The target was a haemophore haem-binding domain-containing protein from Actinomycetes.

Target sequence: MTRTTLVSALGGLVAATIAMAPGASAQPDPCSPDAIRGTVDSATSQAQGYLDTHPGADQAVTAAKGQPRPVAEANLRGYFTANPQEYYDLRGILAPIGDTQRQCNVTVLPPELASAYDTFMAG

Starting nanobody, numbered sequentially along its chain: DVQLQASGGGSVQAGGSLRLSCVASQNILDFYLMGWYRQVPGSQRERVALIGLVLIEYAGSVEGRFTISRDNAKNSIYLQMNNLKPEDSAVYYCRASLFSSYWGQGTQVTVSS

In silico complex, binder last:
């Protein structure tokens, strides 16, 4: 009587509240502005964490900021040629940025970084 | 070439509040992951709060007490620190990152019991 009926009624209310839960099925578009921004946030957060635990790579990338581009490119190539696992790891971490740019036909990197990104990803 | 200027530190009694500010020298907040870190002498820097384009994260020790925010028109991020505790005493640094990181100069926060 009351015990069984109350459980059934509460089950119905729980189903109704789950139907009001935001977000999960309301954002199917991988190319919405929020989805693109989320991809960039995730990739940059992982890159930041990787460099924080790999001081040689962090130092090489940091030093490149103060160098003319030909010098920066040569020095980064030298470091990552000597440390190929770190190159492969970072390439994989950063790949979603390029993937989302191609999939969604957008540009998310500032112009000065877009060229450096393309060079880095090419190898 | 990106410069970050942190300010707003100071001395305060336990339970008090402070608001830190970090101003970037150029309009980068639409693309960069920004954050606040802190360091006590003899320890590594620890991440306090992180703000991306849509993501916000906090260290567990500050969640519910600290709030990170961004004002893109002013090229600034902020850290509102409420209910401060002596263990929050540290030098606080702002950070901006896309592929490489830029660090601001630290601002000292001292919380007296």
């Amino acid at each position: 009587m009351t015990r069984t009926t109350l459980v059934s009624a509460l089950g119905g209310l729980v189903a109704a509240t789950i139907a009001m839960a935001p977000g999960a099925s309301a954002q199917p578009d991988p190319c919405s502005p929020d989805a693109i921004r989320g991809t960039v946030d995730s990739a940059t957060s992982q890159a930041q964490g990787y460099l924080d635990t790999h001081p040689g790579a962090d130092q090489a990338v940091t030093a490149a900021k103060g160098q003319p581009r030909p010098v920066a490119e040569a020095n980064l190539r030298g470091y990552f040629t000597a440390n190929p696992q770190e190159y492969y790891d970072l390439r994989g971490i950063l790949a979603p940025i390029g993937d989302t740019q191609r999939q969604c036909n957008v540009t998310v990197l500032p112009p000065e970084l877009a060229s450096a990104y393309d060079t880095f990803m090419a190898g | 070439d990106v410069q970050l200027q942190a300010s707003g530190g100071g001395s305060v009694q336990a339970g008090g509040s402070l608001r830190l500010s970090c101003v970037a020298s150029q309009n980068i907040l639409d693309f960069y992951l920004m954050g606040w870190y802190r360091q006590v002498p003899g320890s590594q820097r620890e991440r306090v709060a992180l703000i991306g384009l849509v993501l916000i994260e906090y260290a567990g020790s500050v969640e519910g007490r600290f709030t990170i925010s961004r004002d893109n028109a002013k090229n600034s991020i902020y850290l509102q620190m409420n209910n401060l505790k002596p263990e929050d005493s540290a030098v606080y640094y702002c950070r901006a990152s896309l592929f490489s990181s830029y660090w601001g100069q630290g601002t000292q926060v001292t919380v007296s019991s």

Everything said here about structures and binding comes from computational prediction, not measurement.

The first design changed leucine 50 to phenylalanine, leucine 53 to glutamine and leucine 55 to methionine, all in the binder's CDR2, and was predicted to bind much more tightly than the starting nanobody. Leu50 had only grazed the target's helical Ser45 and Gln48, whereas the broader Phe50 lay against both and Thr44. Gln53 gave up the target's Val40 but kept Arg37, Met55 reached Ser42, and both retained backbone hydrogen bonds to the target's Asp41. As the pose shifted, the binder's framework residues Tyr37 and Arg47 gained hydrogen bonds to the target's Asp52 and the Ser45 backbone, respectively. This comparison could not apportion credit among the mutations, which together formed the new parent sequence.

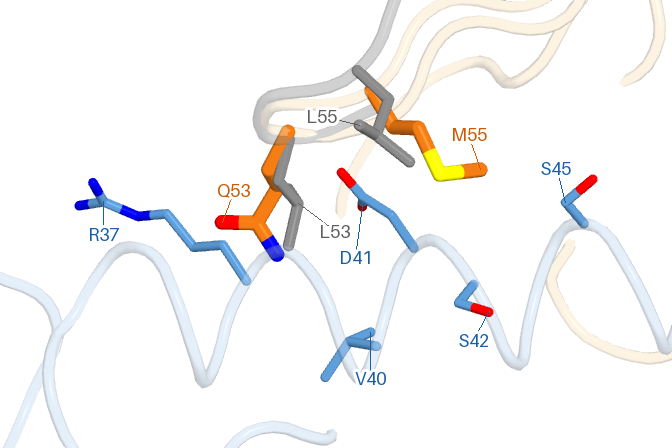
Leucine 53 to glutamine and leucine 55 to methionine, with old side chains in gray, new ones in orange, and target residues including Arg37, Asp41 and Ser42 in blue. Throughout, dashed lines are the polar contacts of just the one model drawn; only those that persist from model to model count as bonds in the text.

Mutating serine 100 to aspartate in CDR3 gave a predicted loss. Ser100 had rested against the target's Thr62, while Asp100 only brushed Leu113, and the binder's Leu98 lost touch with the target's Thr44. A carboxylate without a partner may have been costly here. The parent sequence was kept.

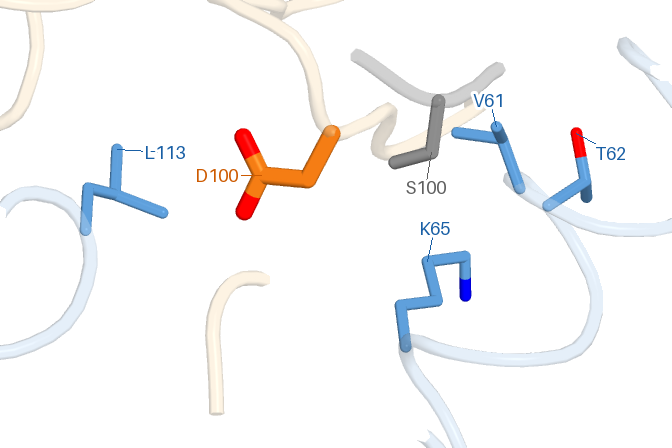
Serine 100 to aspartate, with target residues Val61, Thr62, Lys65 and Leu113.

Reverting phenylalanine 50 to leucine in CDR2 was predicted to be damaging. The ring's contact with the target's Thr44, Ser45 and Gln48 dwindled to a light touch on the latter two. The pose moved, and although hydrogen bonds formed elsewhere, the binder's Tyr37 lost its bond to the target's Asp52. This isolated a contribution from Phe50, whose flat ring probably covered the helix better, and it stayed.

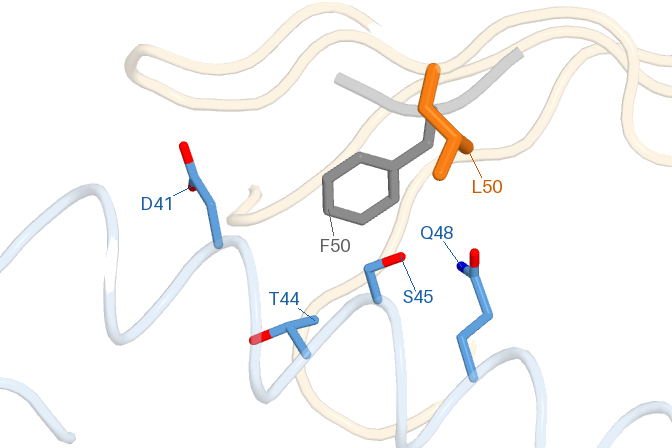
Phenylalanine 50 to leucine, with target residues Asp41, Thr44, Ser45 and Gln48.

With leucine 33 to asparagine in CDR1, the design was expected to be a stronger binder. Leu33 had no consistent contact in the parent sequence, but Asn33 hydrogen-bonded to the target's Thr44 and Gln48. A short amide that can both donate and accept hydrogen bonds seemed well suited to this polar helix face. The mutation was carried forward.

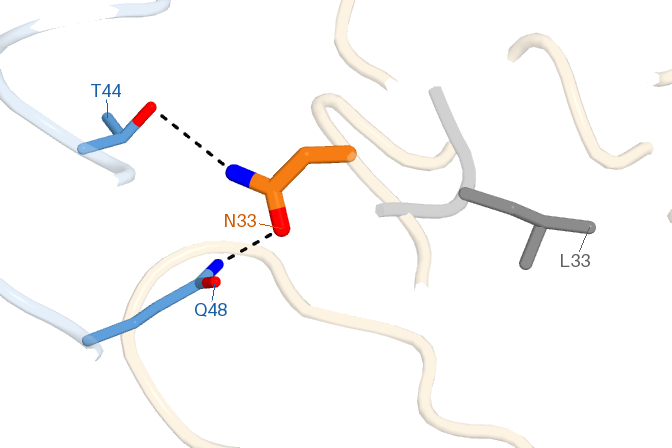
Leucine 33 to asparagine, with target residues Thr44 and Gln48.

Changing phenylalanine 99 to isoleucine in CDR3 was predicted to be tolerated, leaving binding about the same. Phe99 had sat against the target's hydrophobic Leu94 and Leu113, whereas Ile99 merely skimmed Leu51 and Val61. The lost contact carried no evident cost, perhaps because phenylalanine had used that patch only partly. The parent sequence did not change.

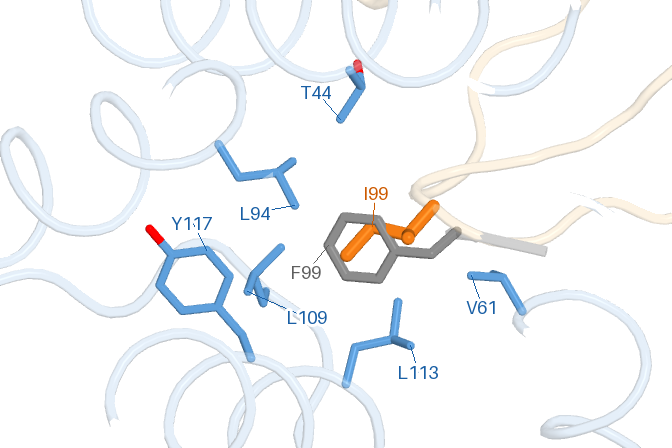
Phenylalanine 99 to isoleucine, with target residues including Val61, Leu94 and Leu113.

Leucine 98 to aspartate and phenylalanine 99 to tryptophan, combined in CDR3, produced a predicted gain. Asp98 kept only a trace of leucine's contact with the target's Leu113. Trp99 retained the target's Leu94 and Leu113 and extended to Thr44, Ile97 and Leu109, while the pose shifted and the binder's Tyr102 left the target's Lys65. The larger indole plausibly filled this mostly hydrophobic patch better, though neither mutation was tested alone. Both entered the parent sequence.

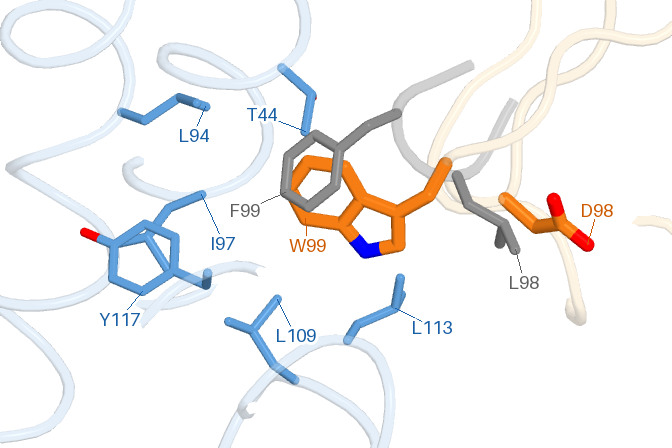
Leucine 98 to aspartate and phenylalanine 99 to tryptophan, with target residues including Thr44, Leu94, Ile97, Leu109 and Leu113.

The design carrying tyrosine 32 to lysine in CDR1 was predicted to bind far more weakly. Tyr32 had lightly touched the target's Asp41, Leu113 and the loop from Val108 to Pro110. Lys32 found no lasting contact, and the pose changed. Such faint contacts hardly explained so large a loss, so the ring may also have helped to position the binder. Tyr32 was retained.

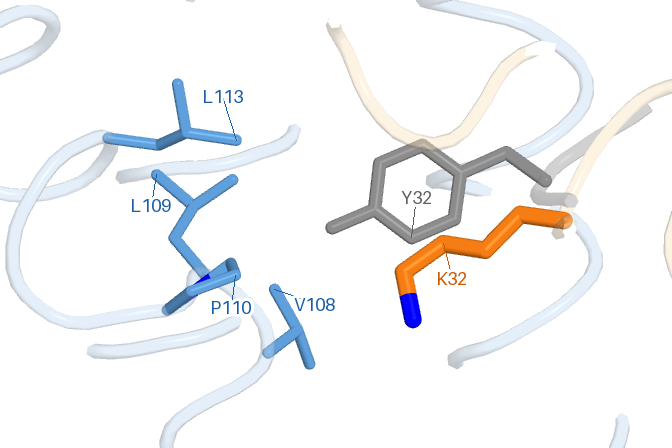
Tyrosine 32 to lysine, with target residues Val108, Leu109, Pro110 and Leu113.

A large predicted loss followed the mutation of glutamate 57 to tyrosine in CDR2. Glu57 had hydrogen-bonded to the target's Ser45, which Tyr57 scarcely reached. A flexible side chain ending in a good acceptor probably met the serine hydroxyl more readily than a rigid ring could. The parent sequence kept Glu57.

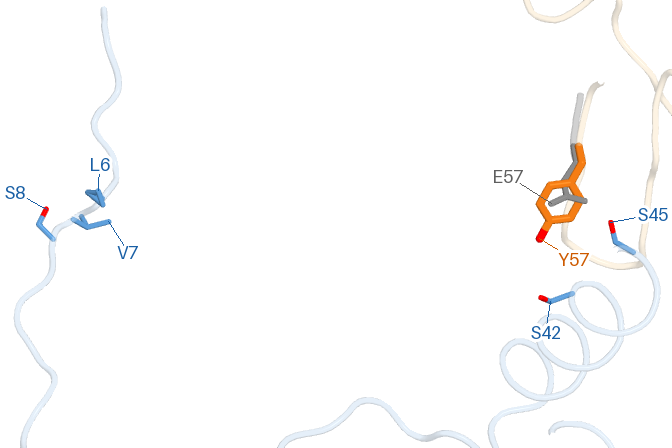
Glutamate 57 to tyrosine, with target residues including Leu6, Ser42 and Ser45.

The next design joined tyrosine 32 to serine in CDR1 with phenylalanine 50 to asparagine and glycine 52 to serine in CDR2, and was expected to be a much weaker binder. Ser32 no longer reached the target's Val108 to Pro110 loop, Asn50 traded the ring's packing for a hydrogen bond to the target's Ser45, and Ser52 pressed closer to its Asp41. In the altered pose, the CDR1 backbone bonded to the target's Arg37, but the binder's Asn33 and Arg47 lost their bonds to the target's Gln48. The new polar contacts apparently did not make up for the missing rings, although no single mutation could be blamed. None was adopted.

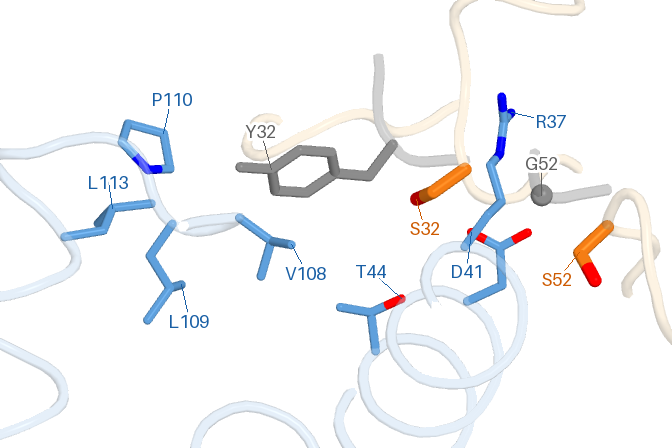
Tyrosine 32 to serine and glycine 52 to serine, with target residues including Arg37, Asp41, Thr44 and Val108 to Pro110.

Returning asparagine 33 to leucine in CDR1 was predicted to be highly damaging. Leu33 lay against the target's Thr44, Ser45 and Gln48 but could not make the amide's hydrogen bonds. With the pose displaced, the binder's Glu57 lost the target's Ser45, and Trp99 lost the target's Ile97 and Leu109. Asn33 therefore seemed to hold the wider interface in register, and it remained.

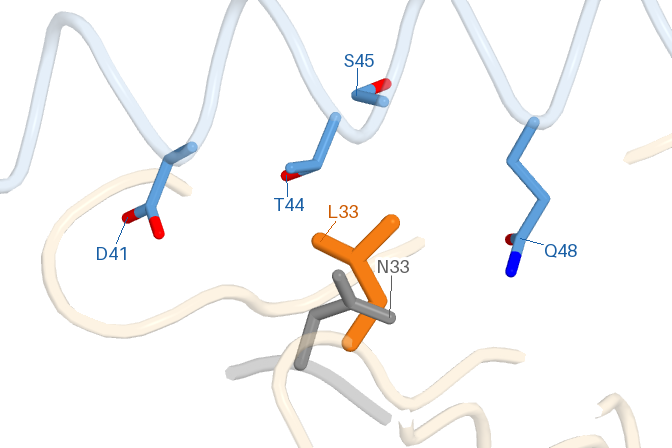
Asparagine 33 to leucine, with target residues Asp41, Thr44, Ser45 and Gln48.

Phenylalanine 50 to leucine in CDR2, paired with tryptophan 99 to phenylalanine in CDR3, gave a design predicted to bind much more weakly. Leu50 kept the target's Ser45 but not Asp41. Phe99 met only the target's Lys65 and Leu113, leaving most of tryptophan's patch, and the binder's Arg47 lost its bond to the target's Gln48. This fitted a preference for large rings at both sites without separating their effects. The parent sequence stood.

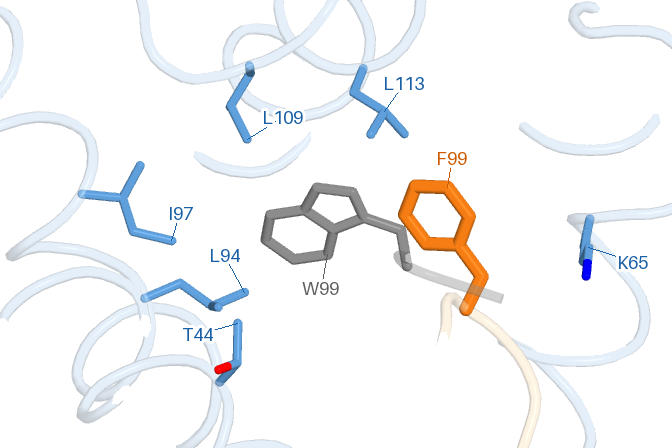
Tryptophan 99 to phenylalanine, with target residues including Lys65, Leu94, Ile97, Leu109 and Leu113.

For tyrosine 32 to methionine in CDR1, the outcome was a predicted loss. Met32 held none of tyrosine's light contacts, the pose shifted, and the binder's Asn33 lost its bonds to the target's Thr44 and Gln48. Hydrophobicity alone appeared insufficient. Since the lysine and serine designs had also moved, the tyrosine ring may have steadied CDR1, and it was kept.

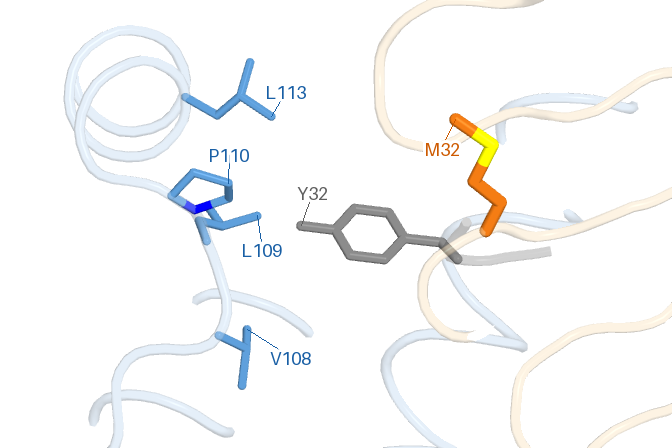
Tyrosine 32 to methionine, with target residues Val108, Leu109, Pro110 and Leu113.

Adding a hydroxyl in CDR2, by mutating phenylalanine 50 to tyrosine, was expected to make a weaker binder. Tyr50 stayed against the target's Ser45 and replaced packing against Asp41 with a hydrogen bond to its backbone. However, the binder's Asn33 lost the target's Thr44, and Trp99 lost the target's Ile97. Accommodating the hydroxyl may have cost more than its bond returned. Phe50 was retained.

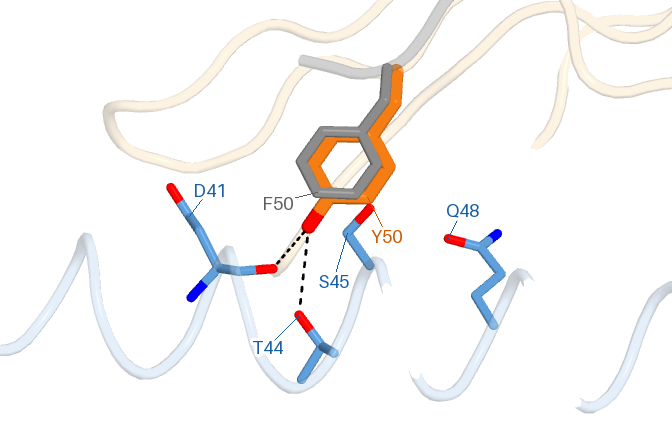
Phenylalanine 50 to tyrosine, with target residues Asp41, Thr44, Ser45 and Gln48.

Valine 54 to tryptophan in CDR2 brought a large predicted loss. Val54 had nestled against the target's Arg37 while its backbone hydrogen-bonded to Asp41. The mutant could not be placed reliably, so its contacts were unknown. An indole may have been too bulky where the loop ran so close to the helix, and the mutation was dropped.

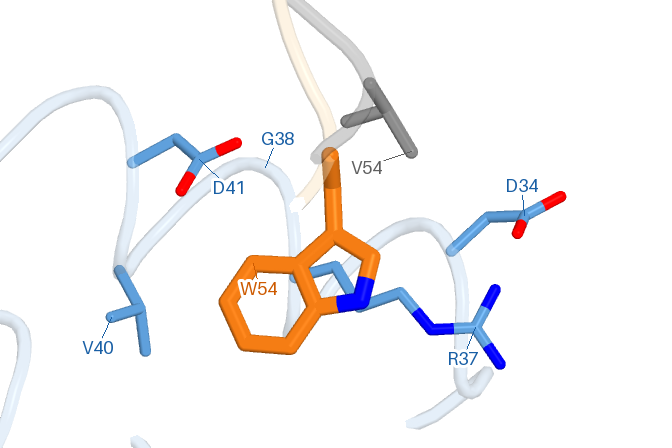
Valine 54 to tryptophan, with target residues including Asp34, Arg37, Gly38 and Asp41.

Serine 100 to aspartate in CDR3, now tested in the parent sequence containing Asn33, Asp98 and Trp99, was predicted to be strongly damaging. Both side chains only grazed the target's Lys65, and no salt bridge formed. The pose shifted, Asn33 lost its hydrogen bonds, and the binder's Arg47 let go of the target's Gln48. The local contacts did not explain this, though an unpaired charge remained a possible cause. Ser100 stayed.

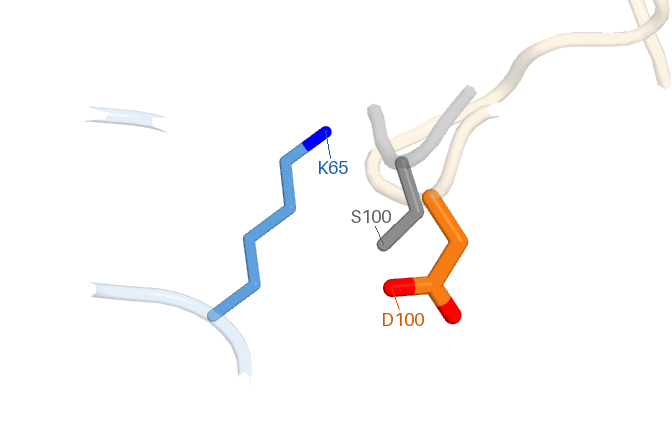
Serine 100 to aspartate, with target residue Lys65.

A design with valine 54 to arginine and isoleucine 56 to methionine, both in CDR2, was expected to be a far weaker binder. Val54 had contacted the target's Arg37 and Asp41, and Ile56 had just brushed its Thr5, but the mutant gave no dependable arrangement. Bulk at position 54, as with tryptophan, or repulsion from the target's Arg37 could have been responsible, though a role for Met56 was not excluded. Neither mutation was kept.

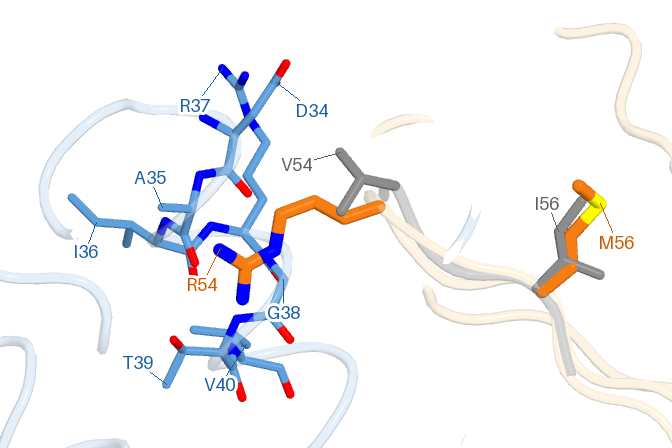
Valine 54 to arginine and isoleucine 56 to methionine, laid onto the parent sequence's pose, with target residues Asp34 to Val40.

The best design overall was the sixth, which differed from the start by Asn33, Phe50, Gln53, Met55, Asp98 and Trp99. It was predicted to bind much more tightly than the starting nanobody, with a confidently modelled interface.

Final sequence: DVQLQASGGGSVQAGGSLRLSCVASQNILDFYNMGWYRQVPGSQRERVAFIGQVMIEYAGSVEGRFTISRDNAKNSIYLQMNNLKPEDSAVYYCRASDWSSYWGQGTQVTVSS

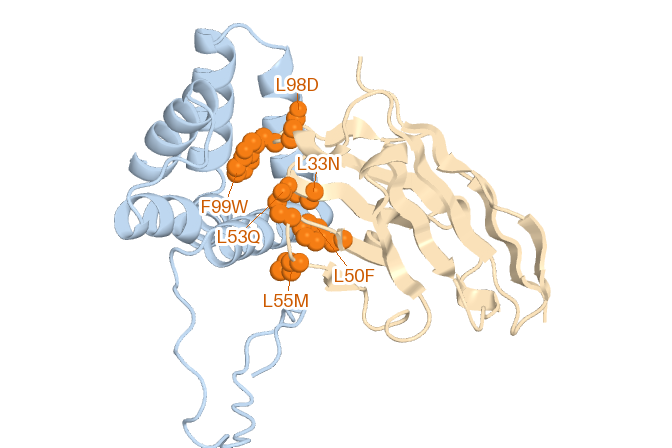
The final complex, with the target in pale blue, the binder in pale orange and the side chains that differ from the start as orange spheres.

The predictions favored a binder that followed the target's polar helix from Arg37 to Asp52 and also covered the hydrophobic patch of Leu94, Ile97, Leu109 and Leu113. Along the helix, they favored a short amide at binder position 33 for the target's Thr44 and Gln48, a plain aromatic ring at 50 over Asp41 and Ser45, and glutamate at 57 to bond with Ser45. The backbone of binder residues 53 to 55 held the target's Asp41, with a compact valine preferred at 54. The binder's Tyr37, Arg47, Arg95 and Ser97 completed the polar network, including a salt bridge from Arg95 to the target's Asp52, but were never varied.

Over the hydrophobic patch, the predictions favored tryptophan at binder position 99, introduced together with Asp98, and they favored keeping tyrosine at 32 despite its light contacts. They argued against leucine at 33, smaller or hydroxylated side chains at 50, bulk at 54, tyrosine at 57 and aspartate at 100. An added hydrogen bond was not predicted to help when it came at the expense of existing packing and the bonds to the target's Thr44 or Gln48.